Residue replacements in a nanobody designed against an anti-sigma factor antagonist

The target is an anti-sigma factor antagonist from Planctomycetota.

Target sequence: MSDAFRIERHGDVAVVVPSSEVESLQWELIEEAADLVVAPISQMEVPMVVIDLSEVEFFGSVFLSLLLRTWKSVYQQGGTMVLCGVSQRARELLKLTALDTLWAIYETREEAMQVLQAD

Starting nanobody, numbered sequentially along the chain: EVQLVESGGGLVQAGESLRLSCAASGSFSRIYLMGWYRQPPGKQREGVAAILLSGLTMYAESVKGRFAISKANAKNTVYLQMNSLRPEDTAVYYCKVEDTLGDYWGQGTQVTVSS

Modelled complex:
Amino acid sequence: MSDAFRIERHGDVAVVVPSSEVESLQWELIEEAADLVVAPISQMEVPMVVIDLSEVEFFGSVFLSLLLRTWKSVYQQGGTMVLCGVSQRARELLKLTALDTLWAIYETREEAMQVLQAD
Amino acid sequence: EVQLVESGGGLVQAGESLRLSCAASGSFSRIYLMGWYRQPPGKQREGVAAILLSGLTMYAESVKGRFAISKANAKNTVYLQMNSLRPEDTAVYYCKVEDTLGDYWGQGTQVTVSS
């Protein structure tokens, strides 16, 4: 589980990089997975988060619920969460669930970082 | 203002079935998940089953094939059909509603499966 996510800090922005392990995430592990992602973000004052999905080809409902939980935490802290590197298969799931209206999606991490970084 | 009304728990024999229900009422912004968690004796609370707004379902591996989650077309009511119950399914079962503005929990209902 600890290898499923990498969190990189770039100034005021946290970049979360899920590995392909999230493609088979089991629901009974959802609380453990959420602790790995949400706990570090909850320590930020106004979290600016990029979810970089470039290593993920597809994901199921369990990972989708994790994204929603993470977004809600960020939103409640007054922050912003965006996605990048989203595969065609993942985009189709987001459209089918109407969650593509919740999050801005950028093609690359560089684009997402530029939007979130303010001086 | 938000109210979750649970029903269906009880004492049953191994192999029998129970159906839990949870009716949610009150002011919600946008419910995106309804589901069930359970807390077995002496253990941490764990996810059992959940259903997203879209109808996509999630199950703990230990209950796949035995439990089925569904929601009423009327809205804001979620059901958990529990078949082929085992003693290890004994726990307090909690309904959860995740809304964009808040998380809400039921009071819990006891399910006891005797061998």

Every binding outcome, like every structure described here, comes from computation rather than measurement.

(1) L101F replaces a leucine in the binder's CDR3 loop that only grazes target Tyr75 and Gln76. The predicted grip on the target stays about as it was, and the starting design remains the running best. Phe101 rests against target Tyr75, and backbone hydrogen bonds form from Phe101 to target Gln76 and from binder Gly102 to target Lys72. These added contacts bring no evident advantage.

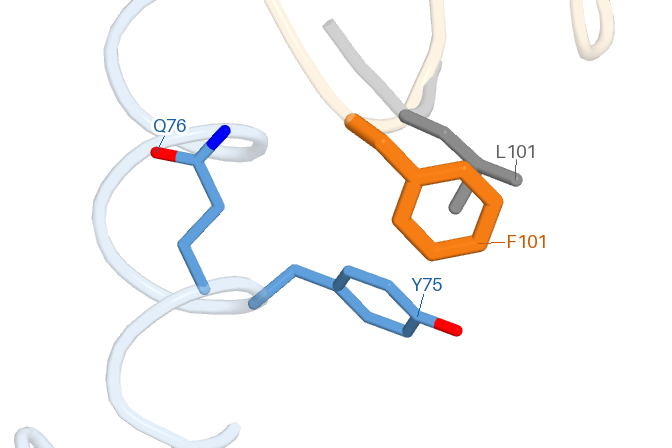
L101F beside target Tyr75 and Gln76, with the old side chain in gray, the new one in orange and target residues in blue. Here and below, any dashes link polar atoms that lie close in one sampled model; the text goes by what most predictions agree on, which may be fewer bonds.

(2) R30H, Y32I and A50I are made together. Binder Arg30 brushes target Ala98, Thr101 and Leu102, binder Tyr32 lies against target Leu68 and hydrogen-bonds to Lys72, and binder Ala50 sits on target Trp27. The variant is classified as affinity-reducing in the prediction and is dropped. No reliable binding geometry emerges. Losing the ring and hydroxyl of Tyr32 may contribute, but the replacements cannot be separated.

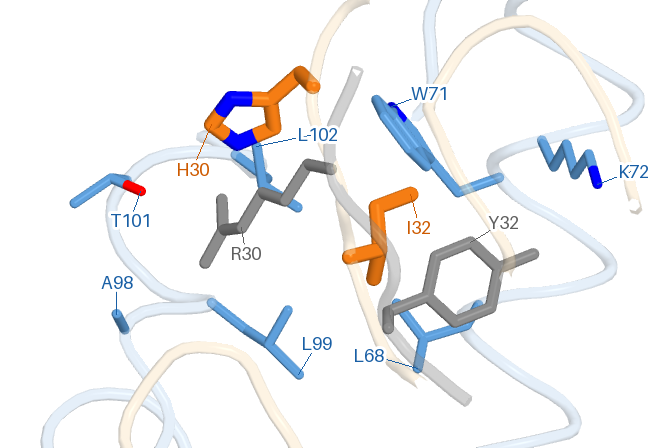
Y32I and R30H with target Leu68, Trp71, Lys72, Ala98, Leu99, Thr101 and Leu102.

(3) S54G removes a CDR2 side chain that contacts target Thr97. The replacement is predicted to make the binder far more potent at binding, and the variant becomes the running best. Gly54 has no stable target contact, but binder Leu33 now meets target Trp27, binder Leu52 meets target Ser65, and binder Lys96 forms a salt bridge with target Glu31. Glycine permits backbone angles that other residues disfavor, which may let the loop and the wider binding face settle better.

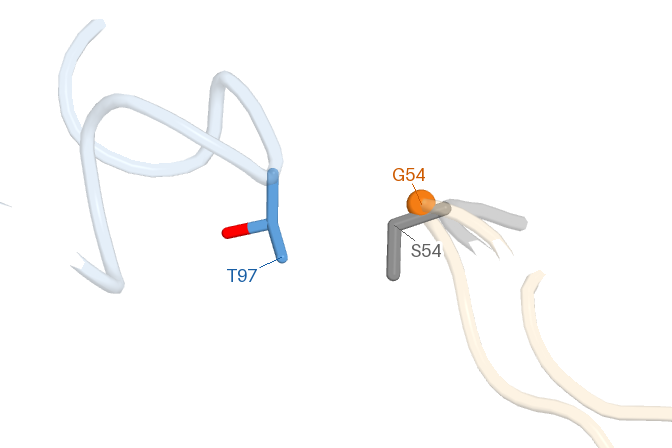
S54G beside target Thr97.

(4) L56Q puts a polar amide in place of a CDR2 leucine lying against target Ser61. As far as predicted binding goes, it is strongly detrimental and is not kept. The variant cannot be placed on the target with confidence, so a need for nonpolar packing here is only an inference.

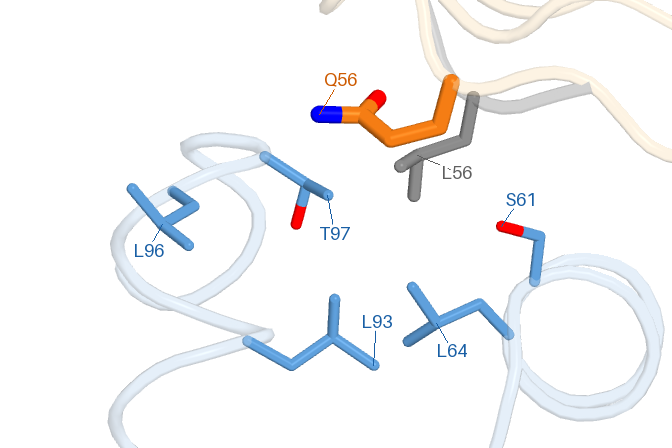
L56Q with target Ser61, Leu64, Leu93, Leu96 and Thr97.

(5) L53P replaces a CDR2 leucine that contacts target Leu99. Applied to this binder, it is predicted to be beneficial and is carried forward. Pro53 lies against target Thr97, and binder Leu56 reaches target Leu93, although binder Tyr32 loses target Lys72 and binder Leu33 loses target Trp27. Proline restricts the backbone and may hold the loop in a shape that presents Leu56 to a nonpolar partner.

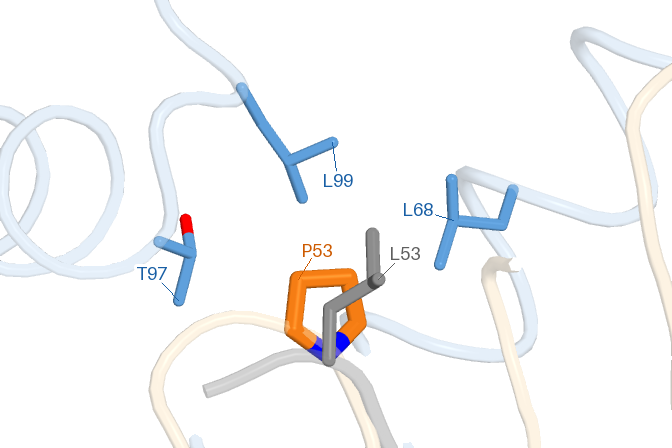
L53P with target Leu68, Thr97 and Leu99.

(6) D99W replaces a CDR3 aspartate whose backbone hydrogen-bonds to target Lys72. The modelled grip loosens, and Asp99 is retained. Trp99 makes only glancing contact with that lysine, and binder Gly102 also loses its backbone bond to it. The bulky ring probably disturbs the loop shape that aligns both bonds.

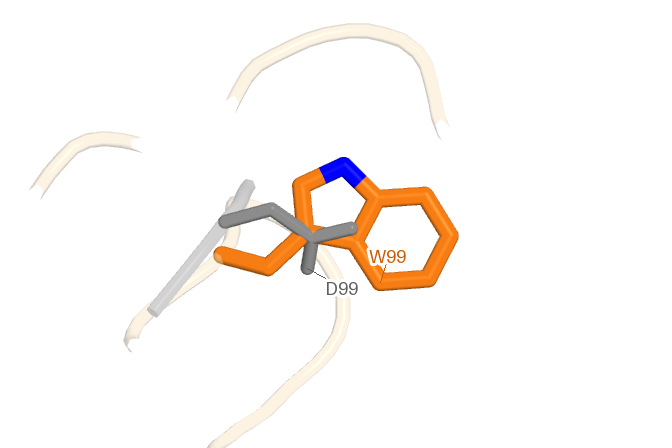
D99W, with no target residue near enough to be drawn.

(7) G55N, Y59L and T100A are combined. In the binder, Gly55 has no lasting target contact, Tyr59 skims target Trp27, and Thr100 rests on target Tyr75. The computed classification is affinity-enhancing, and all three enter the running best. Asn55 and Leu59 engage the target as little as their predecessors, while Ala100 lies against target Trp71. A small nonpolar side chain may suit that ring, but no single replacement can be credited.

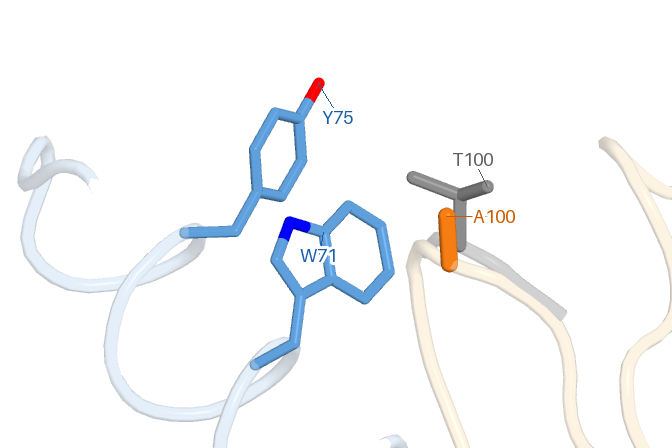
T100A beside target Trp71 and Tyr75.

(8) P53L, M58Q and L59Y restore two earlier CDR2 residues and alter another. Binder Pro53 contacts target Leu68 and Thr97, binder Met58 spans target Trp27, Ser61, Val62 and Ser65, and binder Leu59 grazes target Trp27. The variant is expected to bind far less potently than the running best and is discarded. Leu53 returns to target Leu99, and Tyr59 stays peripheral. Gln58 keeps target Trp27 and hydrogen-bonds to Ser65 and the Ser61 backbone, but leaves Val62. Binder Leu56 shifts from target Leu93 to Ser61, which binder Leu52 loses, and binder Lys96 approaches the like-charged target Arg69. The new hydrogen bonds apparently fail to offset these changes, though the cause is not isolated.

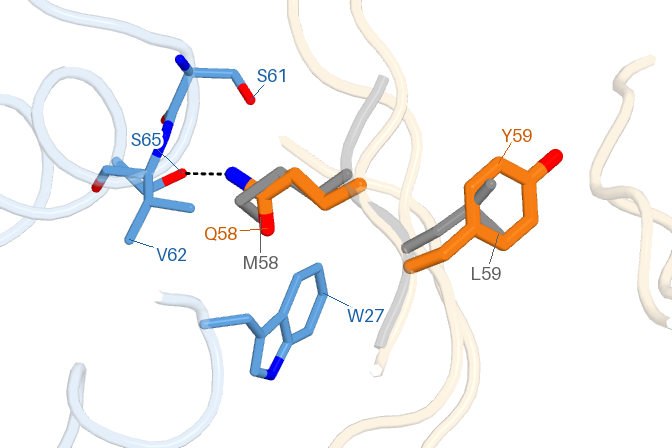
M58Q and L59Y with target Trp27, Ser61, Val62 and Ser65.

(9) A50Y enlarges the CDR2 alanine that sits on target Trp27. For modelled binding, the replacement is strongly detrimental, and Ala50 stays. Despite its size, Tyr50 only skirts target Trp27 and Arg69. Binder Tyr32 loses target Leu68, Trp71 and Leu102, while binder Ile31 picks up target Leu99 and Leu102 and binder Leu33 meets target Leu68. This suggests that the ring does not fit and displaces the binder.

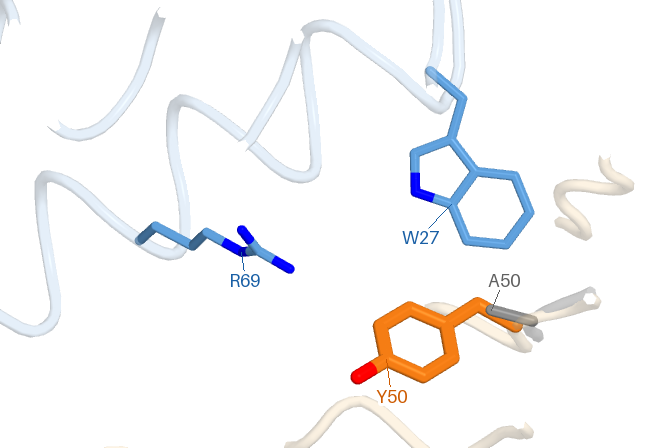
A50Y beside target Trp27 and Arg69.

(10) D99Q substitutes a neutral amide for the CDR3 aspartate whose backbone bonds to target Lys72. It is predicted to be detrimental to binding and is not kept. Gln99 scarcely reaches the lysine, and binder Tyr32 again loses target Leu68, Trp71 and Leu102. Binder Arg30, Ile31 and Leu52 gain contacts with target Thr101, Leu99 and Leu64, respectively, without compensating. Since glutamine and tryptophan both lose the backbone bond, aspartate may itself support the loop's conformation.

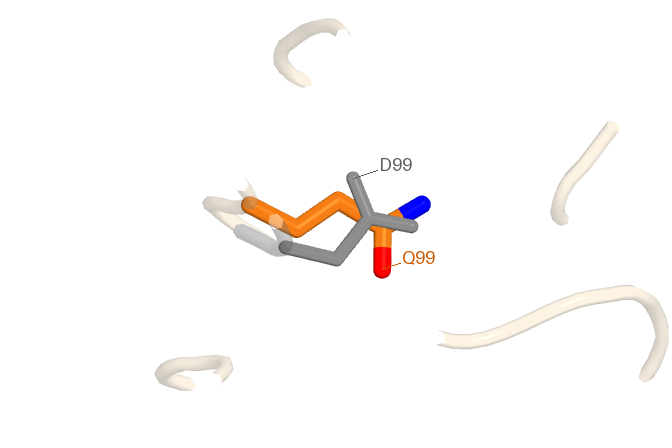
D99Q, with no target residue within drawing distance.

(11) G102A adds a methyl group to a CDR3 glycine whose backbone hydrogen-bonds to target Lys72. The computed grip is essentially unchanged, and the running best keeps glycine. Ala102 makes the same bond, so the loop seems to accommodate the methyl without profiting from it.

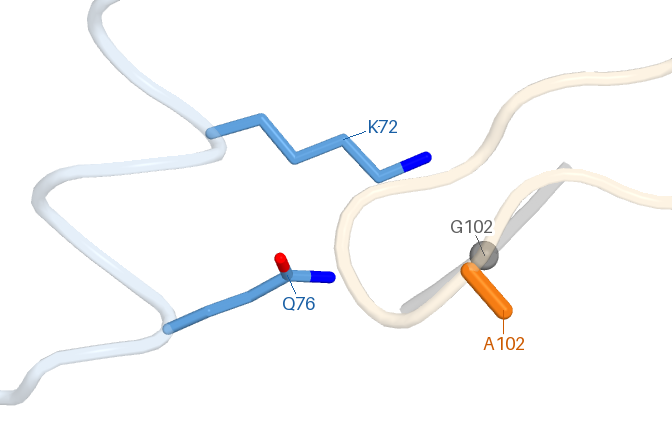
G102A beside target Lys72 and Gln76.

(12) R30Y replaces a CDR1 arginine that lightly touches target Thr97, Ala98, Leu99 and Thr101. The prediction classifies the variant as affinity-enhancing, and it becomes the running best. Tyr30 packs against target Trp71. Binder Tyr32 trades target Trp71 and Leu102 for Lys72, binder Ala100 gains target Tyr75, and binder Pro53 loses target Thr97. An aromatic ring probably suits this largely nonpolar patch better than a flexible, charged chain.

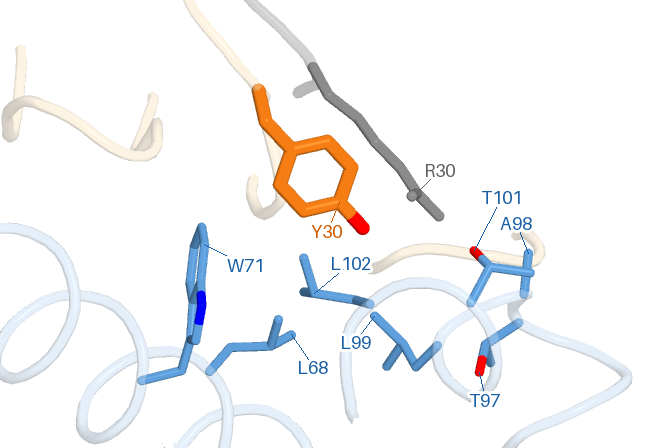
R30Y with target Leu68, Trp71, Thr97, Ala98, Leu99, Thr101 and Leu102.

(13) T57S trims a CDR2 threonine whose backbone hydrogen-bonds to target Ser61. The variant is expected to bind about as potently as the running best and is not adopted. Ser57 preserves the bond, suggesting that the lost methyl matters little.

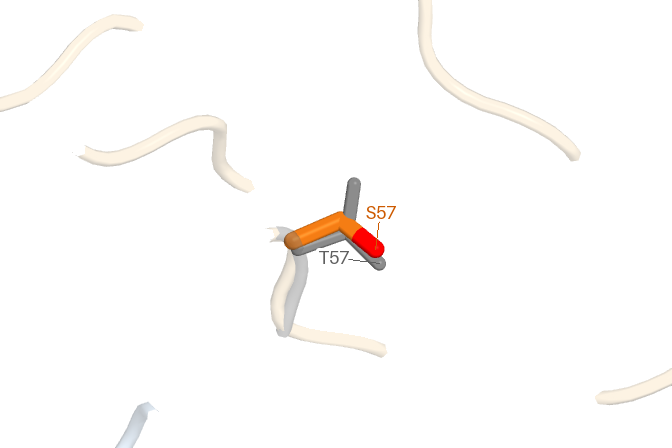
T57S, with no target residue close enough to appear.

(14) L56H replaces the CDR2 leucine that now lies against target Leu93 and Thr97. In terms of predicted binding it is detrimental, and leucine is retained. His56 touches the same residues, so the contacts alone do not explain the result. Together with L56Q, it suggests that this site prefers a nonpolar side chain.

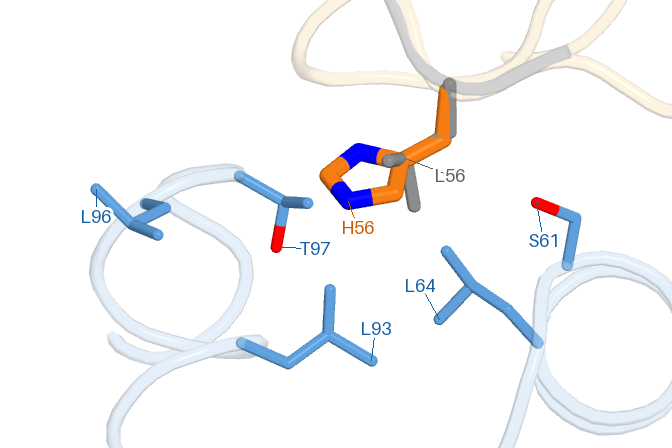
L56H with target Ser61, Leu64, Leu93, Leu96 and Thr97.

(15) Y30V removes the CDR1 ring that rests on target Trp71. In this binder it is predicted to be detrimental, and Tyr30 stays. Val30 has no persistent target contact. Hydrophobicity alone therefore seems insufficient, probably because valine is too short to reach the tryptophan.

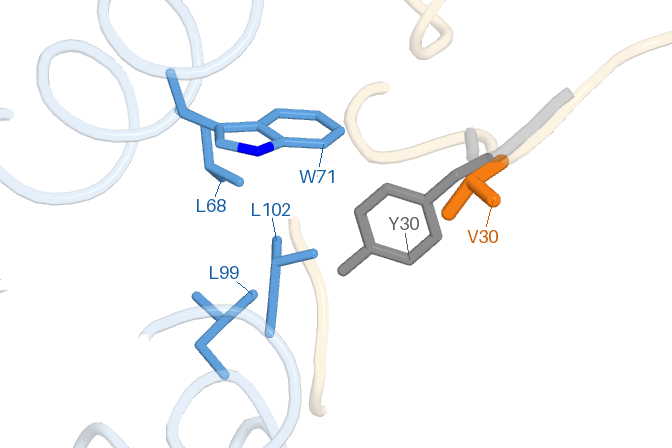
Y30V with target Leu68, Trp71, Leu99 and Leu102.

(16) M58I alters the CDR2 methionine that spans target Trp27, Ser61, Val62 and Ser65. The modelled grip remains much as it was, and methionine is kept. Ile58 holds all of those contacts except target Ser65, suggesting that another nonpolar side chain of similar size can fill the site.

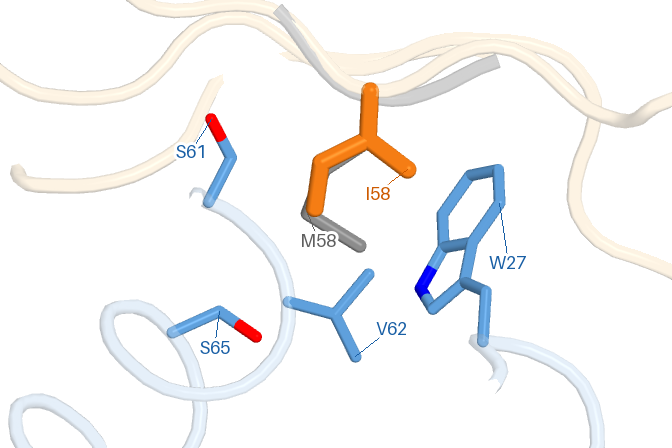
M58I with target Trp27, Ser61, Val62 and Ser65.

(17) Y30H, P53K and L59A are made together. Binder Tyr30 rests on target Trp71, binder Pro53 contacts target Leu68, and binder Leu59 skims target Trp27. The computed classification is strongly affinity-reducing, and the variant is dropped. His30 has no stable target contact, Lys53 meets target Thr97, and Ala59 stays marginal. Binder Tyr32 moves from target Lys72 to Leu99 and Leu102, and binder Leu52 and Ala100 lose target Ser65 and Tyr75, respectively, while binder Glu61 gains a backbone bond to target Glu28. Losing both the tyrosine packing and the proline constraint is a plausible cause, but their shares are unknown.

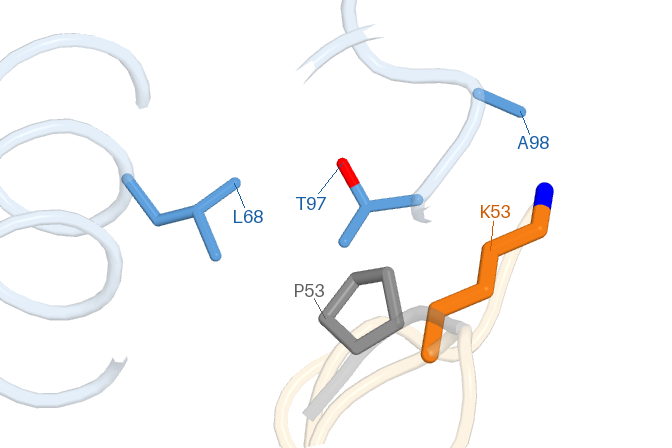
P53K with target Leu68, Thr97 and Ala98.

The best design overall is variant 12, which carries R30Y, L53P, S54G, G55N, Y59L and T100A. It is predicted to bind far better than the starting design, with a confidently modelled interface.

Final sequence: EVQLVESGGGLVQAGESLRLSCAASGSFSYIYLMGWYRQPPGKQREGVAAILPGNLTMLAESVKGRFAISKANAKNTVYLQMNSLRPEDTAVYYCKVEDALGDYWGQGTQVTVSS

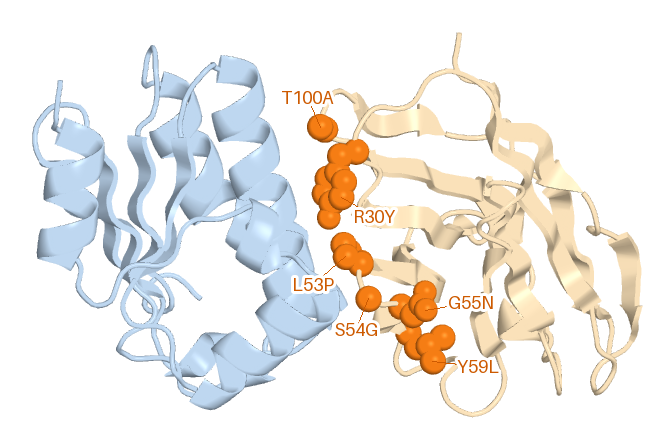
The whole final complex, with the target in pale blue, the binder in pale orange and side chains that differ from the start as orange spheres.

The predictions favor a binder that covers the target's two helical tryptophans, Trp27 and Trp71, with well-fitted nonpolar groups. Target Trp27 is met by binder Tyr37, a small Ala50, and methionine or isoleucine at position 58. Target Trp71 is met by the aromatic Tyr30 and by Ala100 of the binder, with binder Tyr32 alongside on target Leu68 and Lys72. In CDR2, the predictions favor Pro53 and Gly54, probably for loop shape, and a nonpolar Leu56 against target Leu93 and Thr97.

The modelled polar contacts center on target Lys72, which forms a salt bridge with binder Asp103 and hydrogen bonds with the backbones of binder Asp99 and Gly102. Aspartate is favored at binder position 99, whereas positions 57 and 102 tolerate small changes that preserve their backbone bonds. The predictions disfavor a bulky ring at binder position 50, polar side chains at 56, a short side chain at 30, and tryptophan or glutamine at 99.